# Substitutions in a minibinder against the spore protease YyaC

The surface of the Bacillota spore protease YyaC covered by this 89-residue minibinder included a helix bearing leucine and histidine side chains and a more polar stretch near the N terminus. All structures and binding outcomes described here were computed, not measured.

Target sequence: MQNQTYYIENKNTGADTRLGTILFDLFSSCEKNFSELVILCIGSDRITGDSLGPLVGHSLSRFSLAHTCIYGTLTRPVHALNLNETAEMLDKRHPDSLILAIDASLGSKKHLGFLTVSPTALKPGLGVRKKLTPVGDISITGIVNVSGTFDNFLLQTTRLATVVQLADSIVSGILLAHHQYFAPRFFPAVPSFQRSEERTRNFAKFAPLSAAATSLPKGRT

Starting binder: SKELPKKAAKLIQQADEVFANRKKKSRKTVVKEYQSIFKKLYKLLEKYGKDEALLNKRLDELNNAIKNGEEPDVLYSIVFKLYLIAMPK

A model of the two together, with the target as the first chain:
């Protein structure tokens, strides 16, 4: 996979399928050795245009996802005020992870309602607010409104329907990619993430901030 | 019971194999294989009393995707979404 940003028009049928396929290809071609996926959902529900990440995290937390930790939900958000602290925590608690970062963005008129996927950290200015520290190995954004002079006002006037539609596609795409990537891991003929067997079981012992609010994945110890 | 997720897992594995080999087969063959797997999974979920409205929604999505000539990968994702109904919460 190239280091290019993919743009997906969310209103097109199969947008979530394309997102899932791109994510699976990025997981599979990743040069970084990793034993787990960390899904970092950035934002809060205090402003409609900023609620994309927490909606994704909320929806994903209802699933038992093997080898995966989720940060950032409606009730336990990861937002600008705690993002730097969270990134530092991820480095310490998840040193062998692939981090998928998700946030809302503002963009051009032609890209309103688009999803983006990049094999790079979330970048200030395009996909996130200016205060955001670059974070993640792969970034997903939803373009929730047009960028302009009054970006904070534009985030407040963003339609919830737009945000929910983007969130639903991101959730479906992530679930599909997770299924394709980790399904062979439950049939241990050829494990590509082979670690010591106790380290695989130990994923269930760590209680990430958002994982304390979700059930342990059934496919893990 | 755990029987439904195990049976559904075997069906989604068949869809995963179709997806993995899709470039080695004609579009018509791939579409037909997804339809066959969808039908088996639909009947399985119906047998276990899953939400009829949600099952009908997935069926409508599949039929519309075929009618509109959508890429076969879209059909695969619709099968996967049907499979998700079988998974425990």
């Amino acid at each position: 996979m190239q280091n290019q940003t993919y743009y997906i028009e969310n209103k097109n049928t199969g947008a979530d399928t394309r997102l899932g396929t791109i994510l699976f290809d990025l997981f599979s071609s990743c040069e970084k050795n990793f034993s787990e996926l960390v899904i970092l959902c950035i934002g809060s529900d205090r402003i409609t245009g900023d609620s994309l990440g927490p909606l994704v995290g909320h929806s994903l937390s209802r699933f038992s996802l093997a080898h995966t930790c989720i940060y950032g939900t409606l009730t336990r958000p990861v937002h600008a005020l705690n993002l730097n602290e969270t990134a530092e925590m991820l480095d310490k608690r998840h040193p062998d992870s692939l981090i998928l970062a998700i946030d809302a963005s503002l963009g051009s008129k032609k890209h309103l309602g688009f999803l983006t996927v990049s094999p790079t950290a979330l970048k200030p200015g395009l996909g996130v607010r200016k205060k955001l520290t670059p974070v993640g190995d792969i970034s997903i954004t939803g373009i929730v409104n047009v960028s302009g002079t009054f970006d904070n006002f534009l985030l407040q006037t963003t339609r919830l329907a737009t945000v929910v539609q983007l969130a639903d596609s991101i959730v479906s795409g992530i679930l599909l990619a997770h299924h394709q990537y980790f399904a062979p891991r439950f049939f241990p003929a050829v494990p590509s993430f082979q670690r010591s067997e106790e380290r695989t079981r130990n994923f269930a012992k760590f209680a990430p901030l958002s994982a304390a609010a979700t059930s342990l994945p059934k496919g893990r110890t | 019971s755990k029987e439904l997720p195990k049976k559904a897992a075997k069906l989604i594995q068949q869809a995963d194999e179709v997806f993995a080999n899709r470039k080695k087969k004609s579009r018509k063959t791939v579409v037909k294989e997804y339809q066959s797997i969808f039908k088996k999974l639909y009947k399985l979920l119906e047998k276990y009393g899953k939400d009829e409205a949600l099952l009908n929604k997935r069926l409508d999505e599949l039929n519309n995707a075929i009618k509109n000539g959508e890429e076969p990968d879209v059909l695969y994702s619709i099968v996967f979404k049907l499979y998700l109904i079988a998974m425990p919460k």

In the starting model, binder helix 4 rested F80 on target L175, L176 and H179, and Y76 on target L176 and Q180. From binder helix 1, I12 and D16 met target H179, the aspartate through a hydrogen bond, and F19 met target Q180. At the polar stretch, binder E70 and V74 touched target T13 and G14, respectively, binder S77 hydrogen-bonded to target T17, and binder K81 formed a salt bridge with target D16.

Each round was compared with its parent, the best design up to that point. Substitutions always refer to the binder.

## 1. L55R/D73E

L55R/D73E was evaluated first, and the resulting design was predicted to bind more tightly than the parent. Position 55, in helix 3, had no stable target contact with either side chain, and position 73, in helix 4, only grazed target T17 in both designs. The binder shifted, bringing its L84 against target F63 and its K89 against target R62. That added packing may explain the gain, which could not be assigned to either substitution. Both were carried forward.

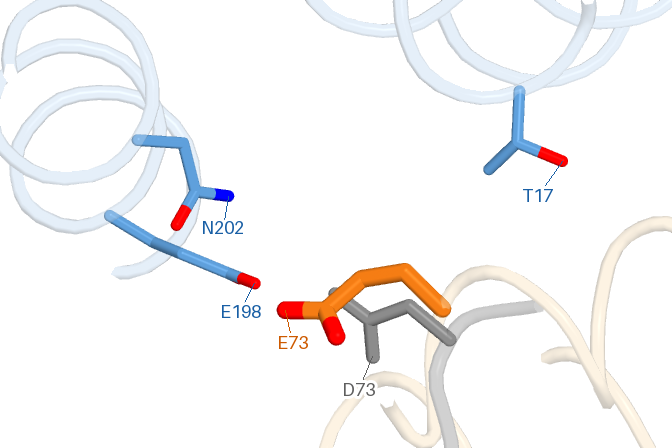
D73E with target T17, E198 and N202, the old binder overlaid on the new pose (old side chain gray, new orange, target residues blue). Only one of the repeated predictions is pictured each time, with dashes for its possible hydrogen bonds; a bond that most other predictions lack is treated as absent in the text.

## 2. R22Y

The computed binding call for R22Y was essentially no change. Neither arginine nor tyrosine engaged the target steadily from this helix 1 position. Nearby, binder E17 and F19 gained packing against target F186 and F187, respectively, without evident benefit. The parent was retained.

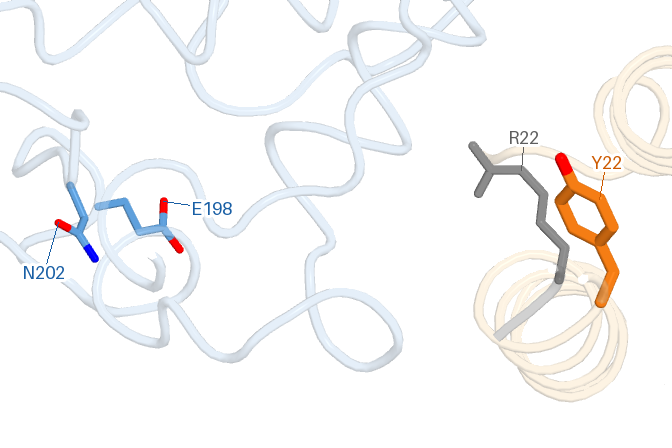
R22Y with target E198 and N202.

## 3. F19L/F80L

Per the model, F19L/F80L probably impaired recognition of the target severely. In helix 1, L19 lay against target F187, whereas F19 had brushed target Q180. In helix 4, L80 kept target L176 and H179 but lost L175. As the pose shifted, binder S77 replaced Y76 against target L176, and binder E17 reached target F186. Poorer coverage of the target helix was a plausible cause, although this round did not separate the substitutions. Neither was kept.

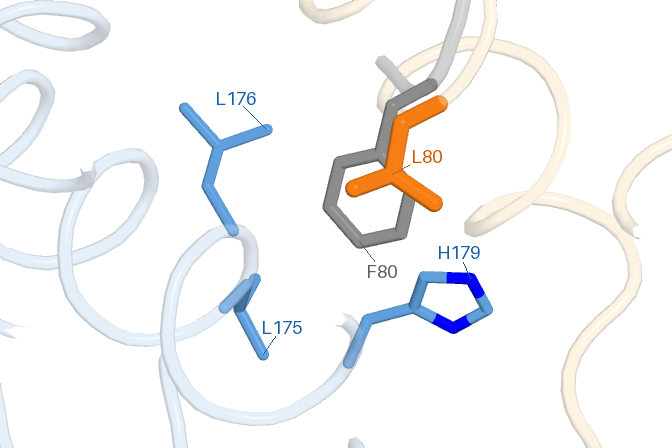
F80L with target L175, L176 and H179.

## 4. Y76Q

Y76Q, applied to the parent, yielded a looser predicted binder. The tyrosine in helix 4 had rested on target L176, while glutamine found no lasting contact. The binder also moved, and its E70 left target T13. A smaller, polar amide was probably a poor replacement for an aromatic ring against leucine, and Y76 was retained.

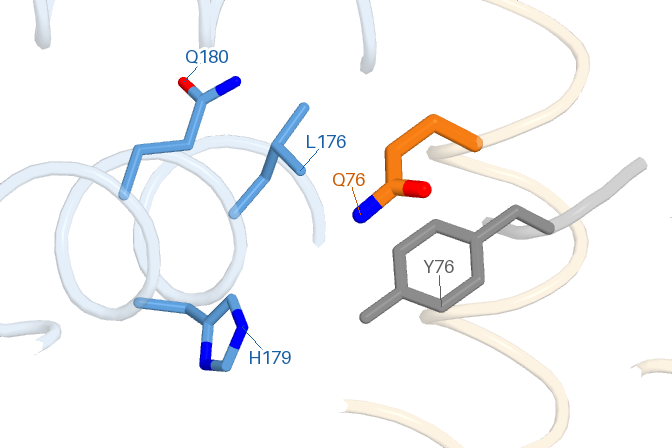
Y76Q with target L176, H179 and Q180.

## 5. E17K/E73D

Of the parent and the E17K/E73D variant, neither was predicted to be the better binder. Binder position 17, in helix 1, lacked stable contacts with either charge. The restored aspartate at position 73 skimmed target T17, as glutamate had, and also target R220 in a shifted pose. These peripheral contacts suggested that the length of the acidic side chain mattered little, though offsetting effects were possible. The parent was unchanged.

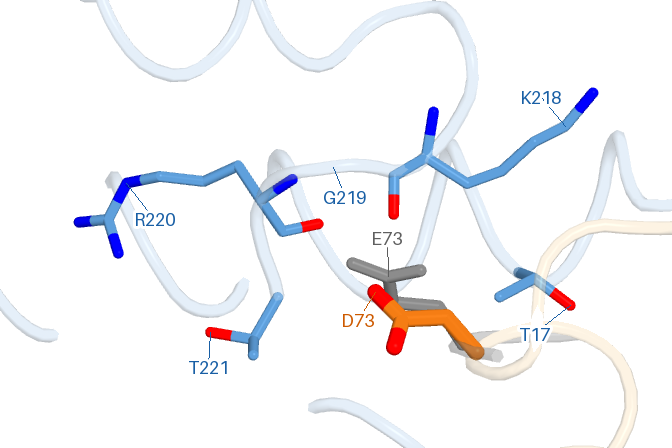
E73D with target T17 and K218 to T221, the old binder overlaid on the new pose.

## 6. D16T/K89T

Under D16T/K89T, predicted affinity fell sharply. Binder T16 lost the aspartate's hydrogen bond to target H179 and scarcely reached that ring. At the binder's C terminus, T89 lost the lysine's hydrogen bond to the backbone of target S61 and most of its packing against target R62. The pose shifted, and binder I12 came away from target H179. Either lost hydrogen bond could have contributed, and the pair was discarded.

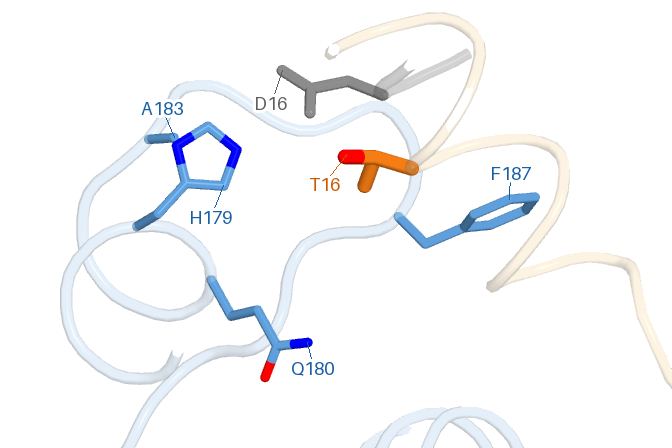
D16T with target H179, Q180, A183 and F187.

## 7. V74Y

When V74Y was evaluated, the resulting design was modelled as a looser binder than the parent. Valine in helix 4 had contacted target T17, and tyrosine spread across target T13, G14 and T17. However, the binder shifted and its E70 lost target T13. The bulky ring may have disturbed the fit along this stretch more than its extra packing repaid. Valine was kept.

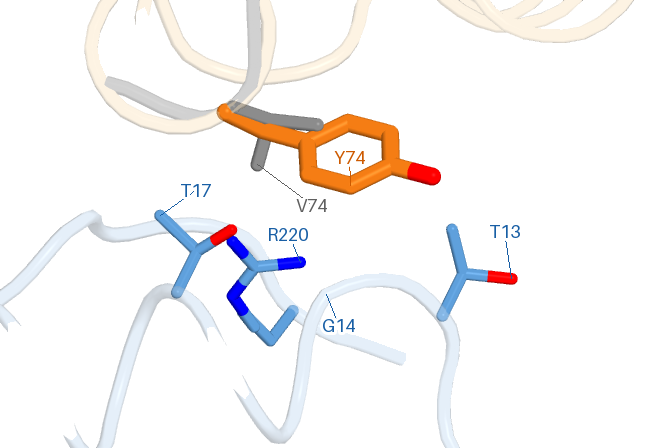
V74Y with target T13, G14, T17 and R220, the old binder overlaid on the new pose.

## 8. Y76K/F80S

The computed binding call for Y76K/F80S was a large loss. The variant could not be placed on the target with confidence, so its contacts were unknown. In the parent, these two helix 4 rings together covered target L175, L176 and H179. A charged lysine and a small, polar serine presumably offered too little hydrophobic surface for that patch. Neither was carried forward.

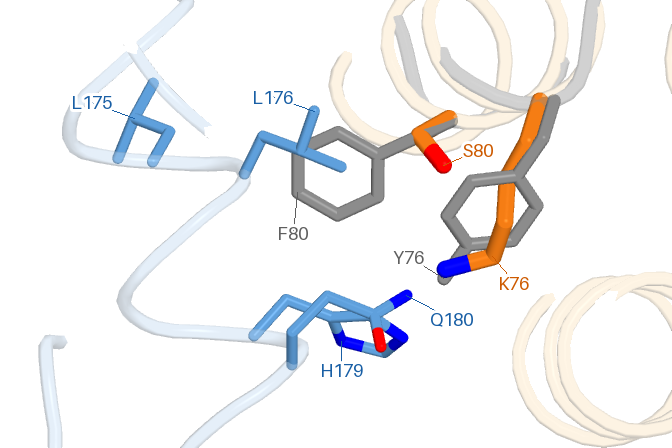
Y76K/F80S overlaid on the parent's pose, with target L175, L176, H179 and Q180.

## 9. F80S

According to the model, F80S alone probably impaired recognition to a large degree. Again, no reliable binding geometry emerged, even with binder Y76 present. Replacing the phenyl ring that had lain against target L175, L176 and H179 was thus sufficient for a large predicted loss, suggesting that it anchored the interface. The parent stood.

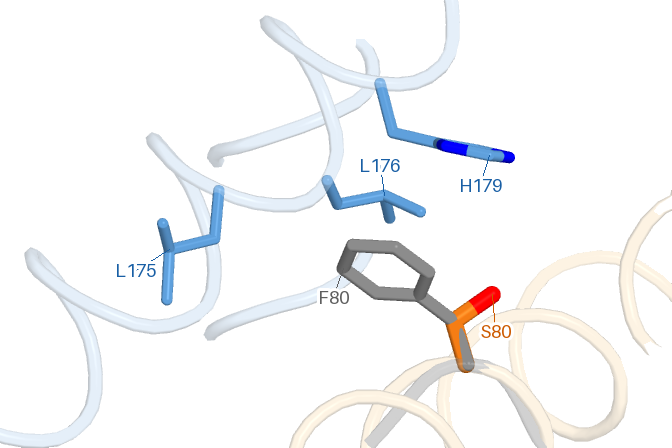
F80S overlaid on the parent's pose, with target L175, L176 and H179.

## 10. Y34F

Applying Y34F yielded a binder predicted to be about equivalent to the parent. Position 34 lay in helix 2 and made no persistent target contact with or without the hydroxyl group. Although the pose shifted, the result was consistent with a conservative change away from the interface. It was not adopted.

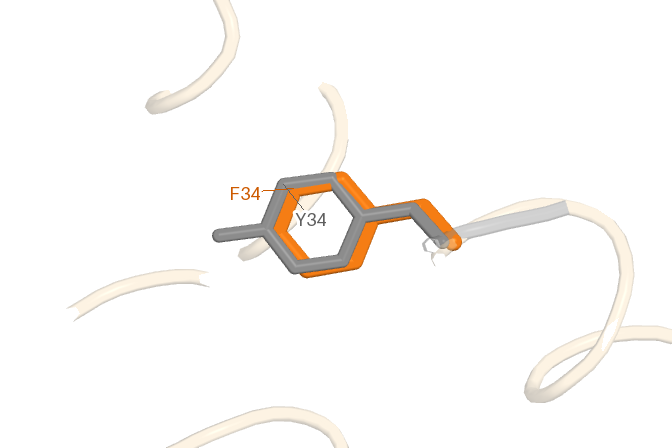
Y34F, with no target residue close enough to be drawn.

## 11. E73K/F80D

Between the parent and the E73K/F80D variant, the better predicted binder was the parent, by a wide margin. The variant had no dependable pose. Binder E73 had only brushed target T17, whereas F80 had covered target L175, L176 and H179. Burying a carboxylate against leucines would be costly, making F80D the likelier cause, but the charge reversal at position 73 was not tested alone. Both were dropped.

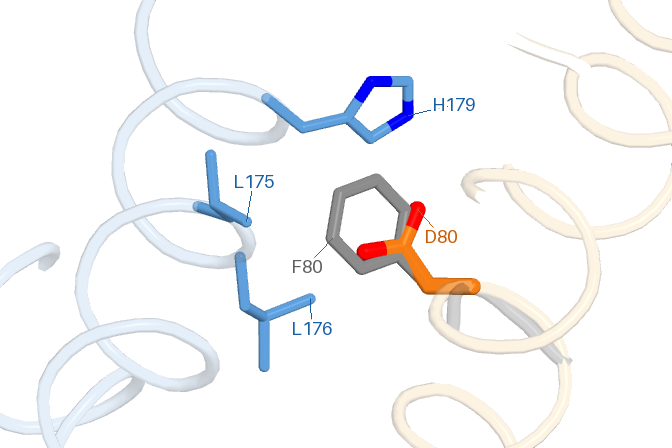
F80D overlaid on the parent's pose, with target L175, L176 and H179.

## 12. I12Q

Under I12Q, predicted affinity went up. Isoleucine in helix 1 had packed against target H179, while glutamine made only marginal contact with it. The contacts did not explain the gain, although a polar side chain might suit a partly exposed position at the interface rim. This variant became the parent.

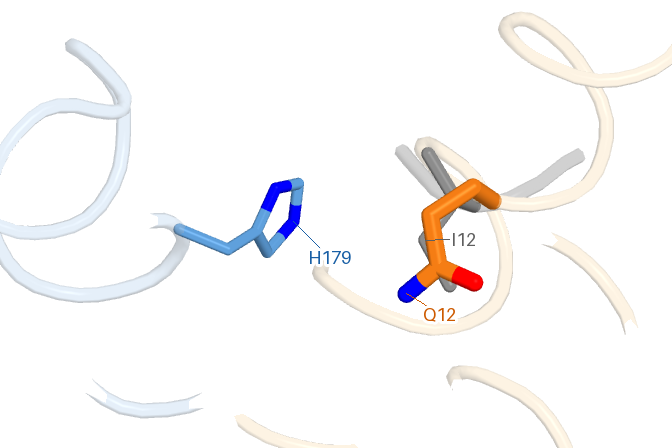
I12Q with target H179.

## 13. F80L

F80L was evaluated alone, and the variant was predicted to bind far more loosely than the parent. As in round 3, leucine touched target L176 and H179 but not L175. Hydrophobicity alone therefore appeared insufficient at this position, where the reach and flat face of phenylalanine probably mattered. F80 was retained.

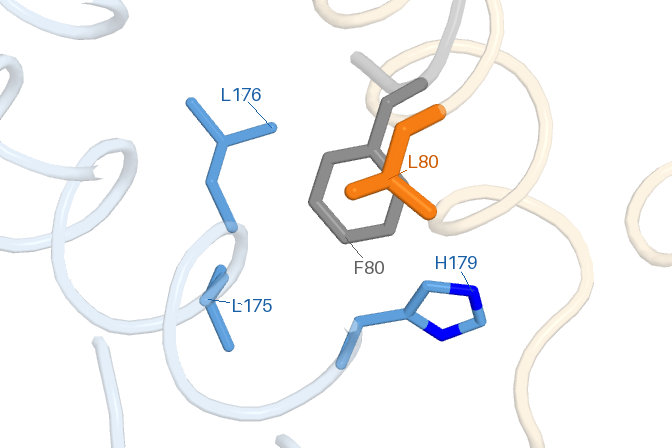
F80L with target L175, L176 and H179.

## 14. E73W/Y76R

For E73W/Y76R, the modelled binding call was a large loss. In helix 4, W73 packed against target T17 more fully than glutamate had, while R76 exchanged the tyrosine's contact with target L176 for a hydrogen bond to target Q180. The binder moved, and its V74 lost target G14. Loss of packing from position 76 echoed round 4, although the bulky tryptophan may also have contributed. The pair was not kept.

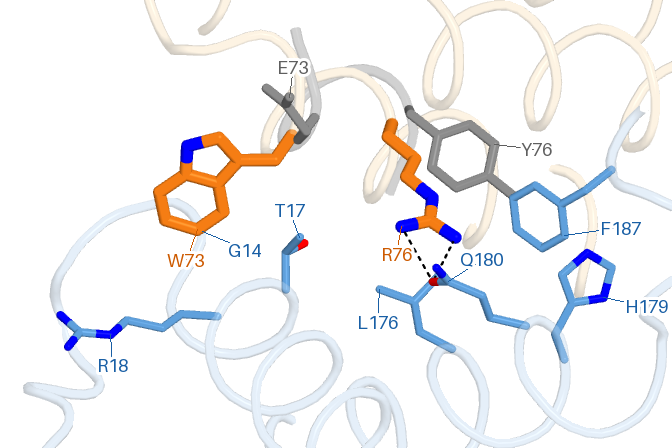
E73W/Y76R with target residues including G14, T17, L176 and Q180.

## 15. K89A

Per the model, K89A probably left recognition intact. The terminal lysine had lain against target R62, which alanine hardly reached in the shifted pose. This packing therefore seemed dispensable in the current parent, as might be expected at a flexible chain end. With no gain predicted, lysine was retained.

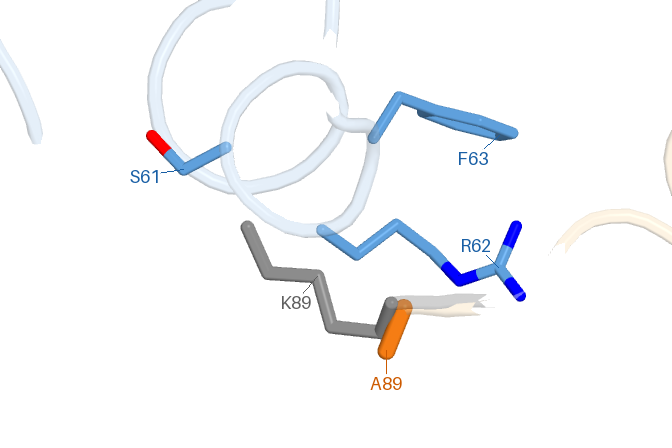
K89A with target S61, R62 and F63.

## 16. F80W

F80W, introduced into the parent, yielded a much looser predicted binder. Tryptophan kept target L175 and L176 but lost H179. The binder repositioned, its V74 gaining target T13 and its L84 losing target F63. The larger indole apparently could not sit as the phenyl ring had, pointing to a requirement for shape as well as aromatic character. The substitution was rejected.

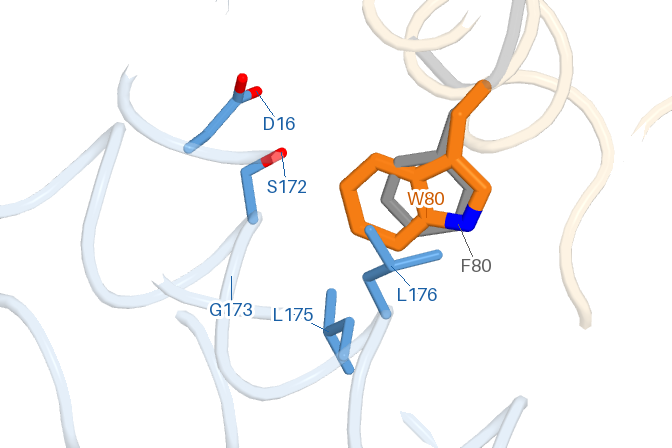
F80W with target D16, S172, G173, L175 and L176, the old binder overlaid on the new pose.

## 17. D16T

Of the parent and the D16T variant, the parent was by far the better predicted binder. Binder D16 had hydrogen-bonded to target H179 and packed against target H179 and F186; threonine only grazed the histidine. Binder Q12 gained packing on that histidine, while binder V74 and M87 lost target G14 and F63, respectively. The neutral, branched threonine probably could not reproduce the carboxylate's hydrogen bond. D16T thus sufficed for a large loss without K89T, its partner in round 6, and was discarded.

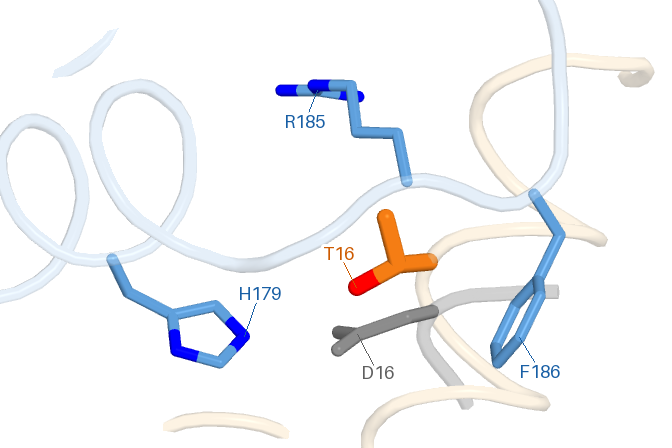
D16T with target H179, R185 and F186.

## 18. P88E

Under P88E, computed affinity rose. Proline in the binder's C-terminal loop had made glancing contact with target R62 and S64. Glutamate packed against target R62 and F63 and formed a salt bridge with the arginine. Binder K89 gained a backbone-to-backbone hydrogen bond with target R62 and packing against target F63 and S64, while binder M87 lost target F63. Charge pairing and release of the proline's backbone constraint may both have helped. The substitution was carried forward.

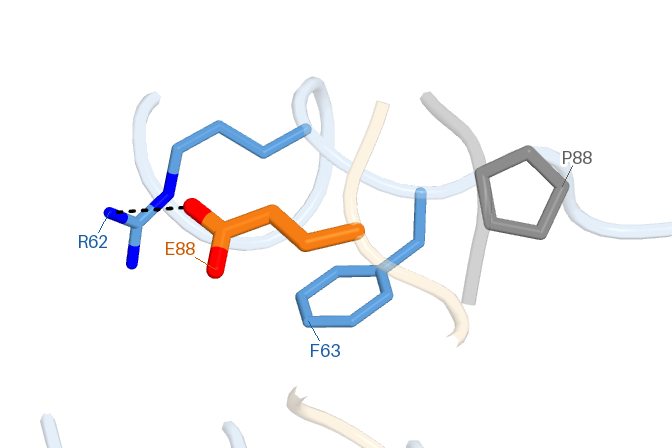
P88E with target R62 and F63, the old binder overlaid on the new pose.

## Final design and target preferences

The best design in the series carried I12Q/L55R/D73E/P88E. It was predicted to bind far better than the starting design, and its interface was modelled with confidence.

Final binder: SKELPKKAAKLQQQADEVFANRKKKSRKTVVKEYQSIFKKLYKLLEKYGKDEALRNKRLDELNNAIKNGEEPEVLYSIVFKLYLIAMEK

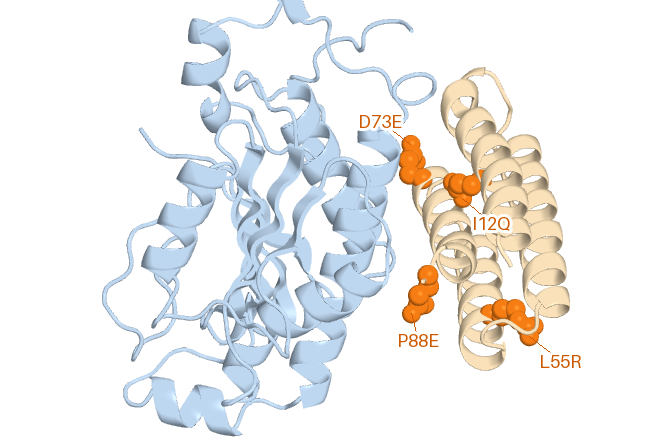
The final complex, with the target pale blue, the binder pale orange and side chains that differ from the start shown as orange spheres.

The predictions favored an interface carried by three binder residues: phenylalanine at 80 against target L175, L176 and H179, tyrosine at 76 against target L176, and aspartate at 16 hydrogen-bonded to target H179. At the edges, they favored glutamine over isoleucine at binder position 12, and glutamate at 88 opposite target R62. Binder S77 and K81 retained their polar contacts with target T17 and D16 but were never varied. R55 and E73 were favored as a pair, with their separate contributions unresolved, and the changes E17K/E73D, R22Y, Y34F and K89A were tolerated.

The predictions argued against smaller, larger or polar replacements for F80, threonine at 16, flexible polar or charged side chains at 76, and a bulky ring at 74. Overall, they favored preserving the close fit on the target's leucine and histidine patch while adding complementary charge at its periphery.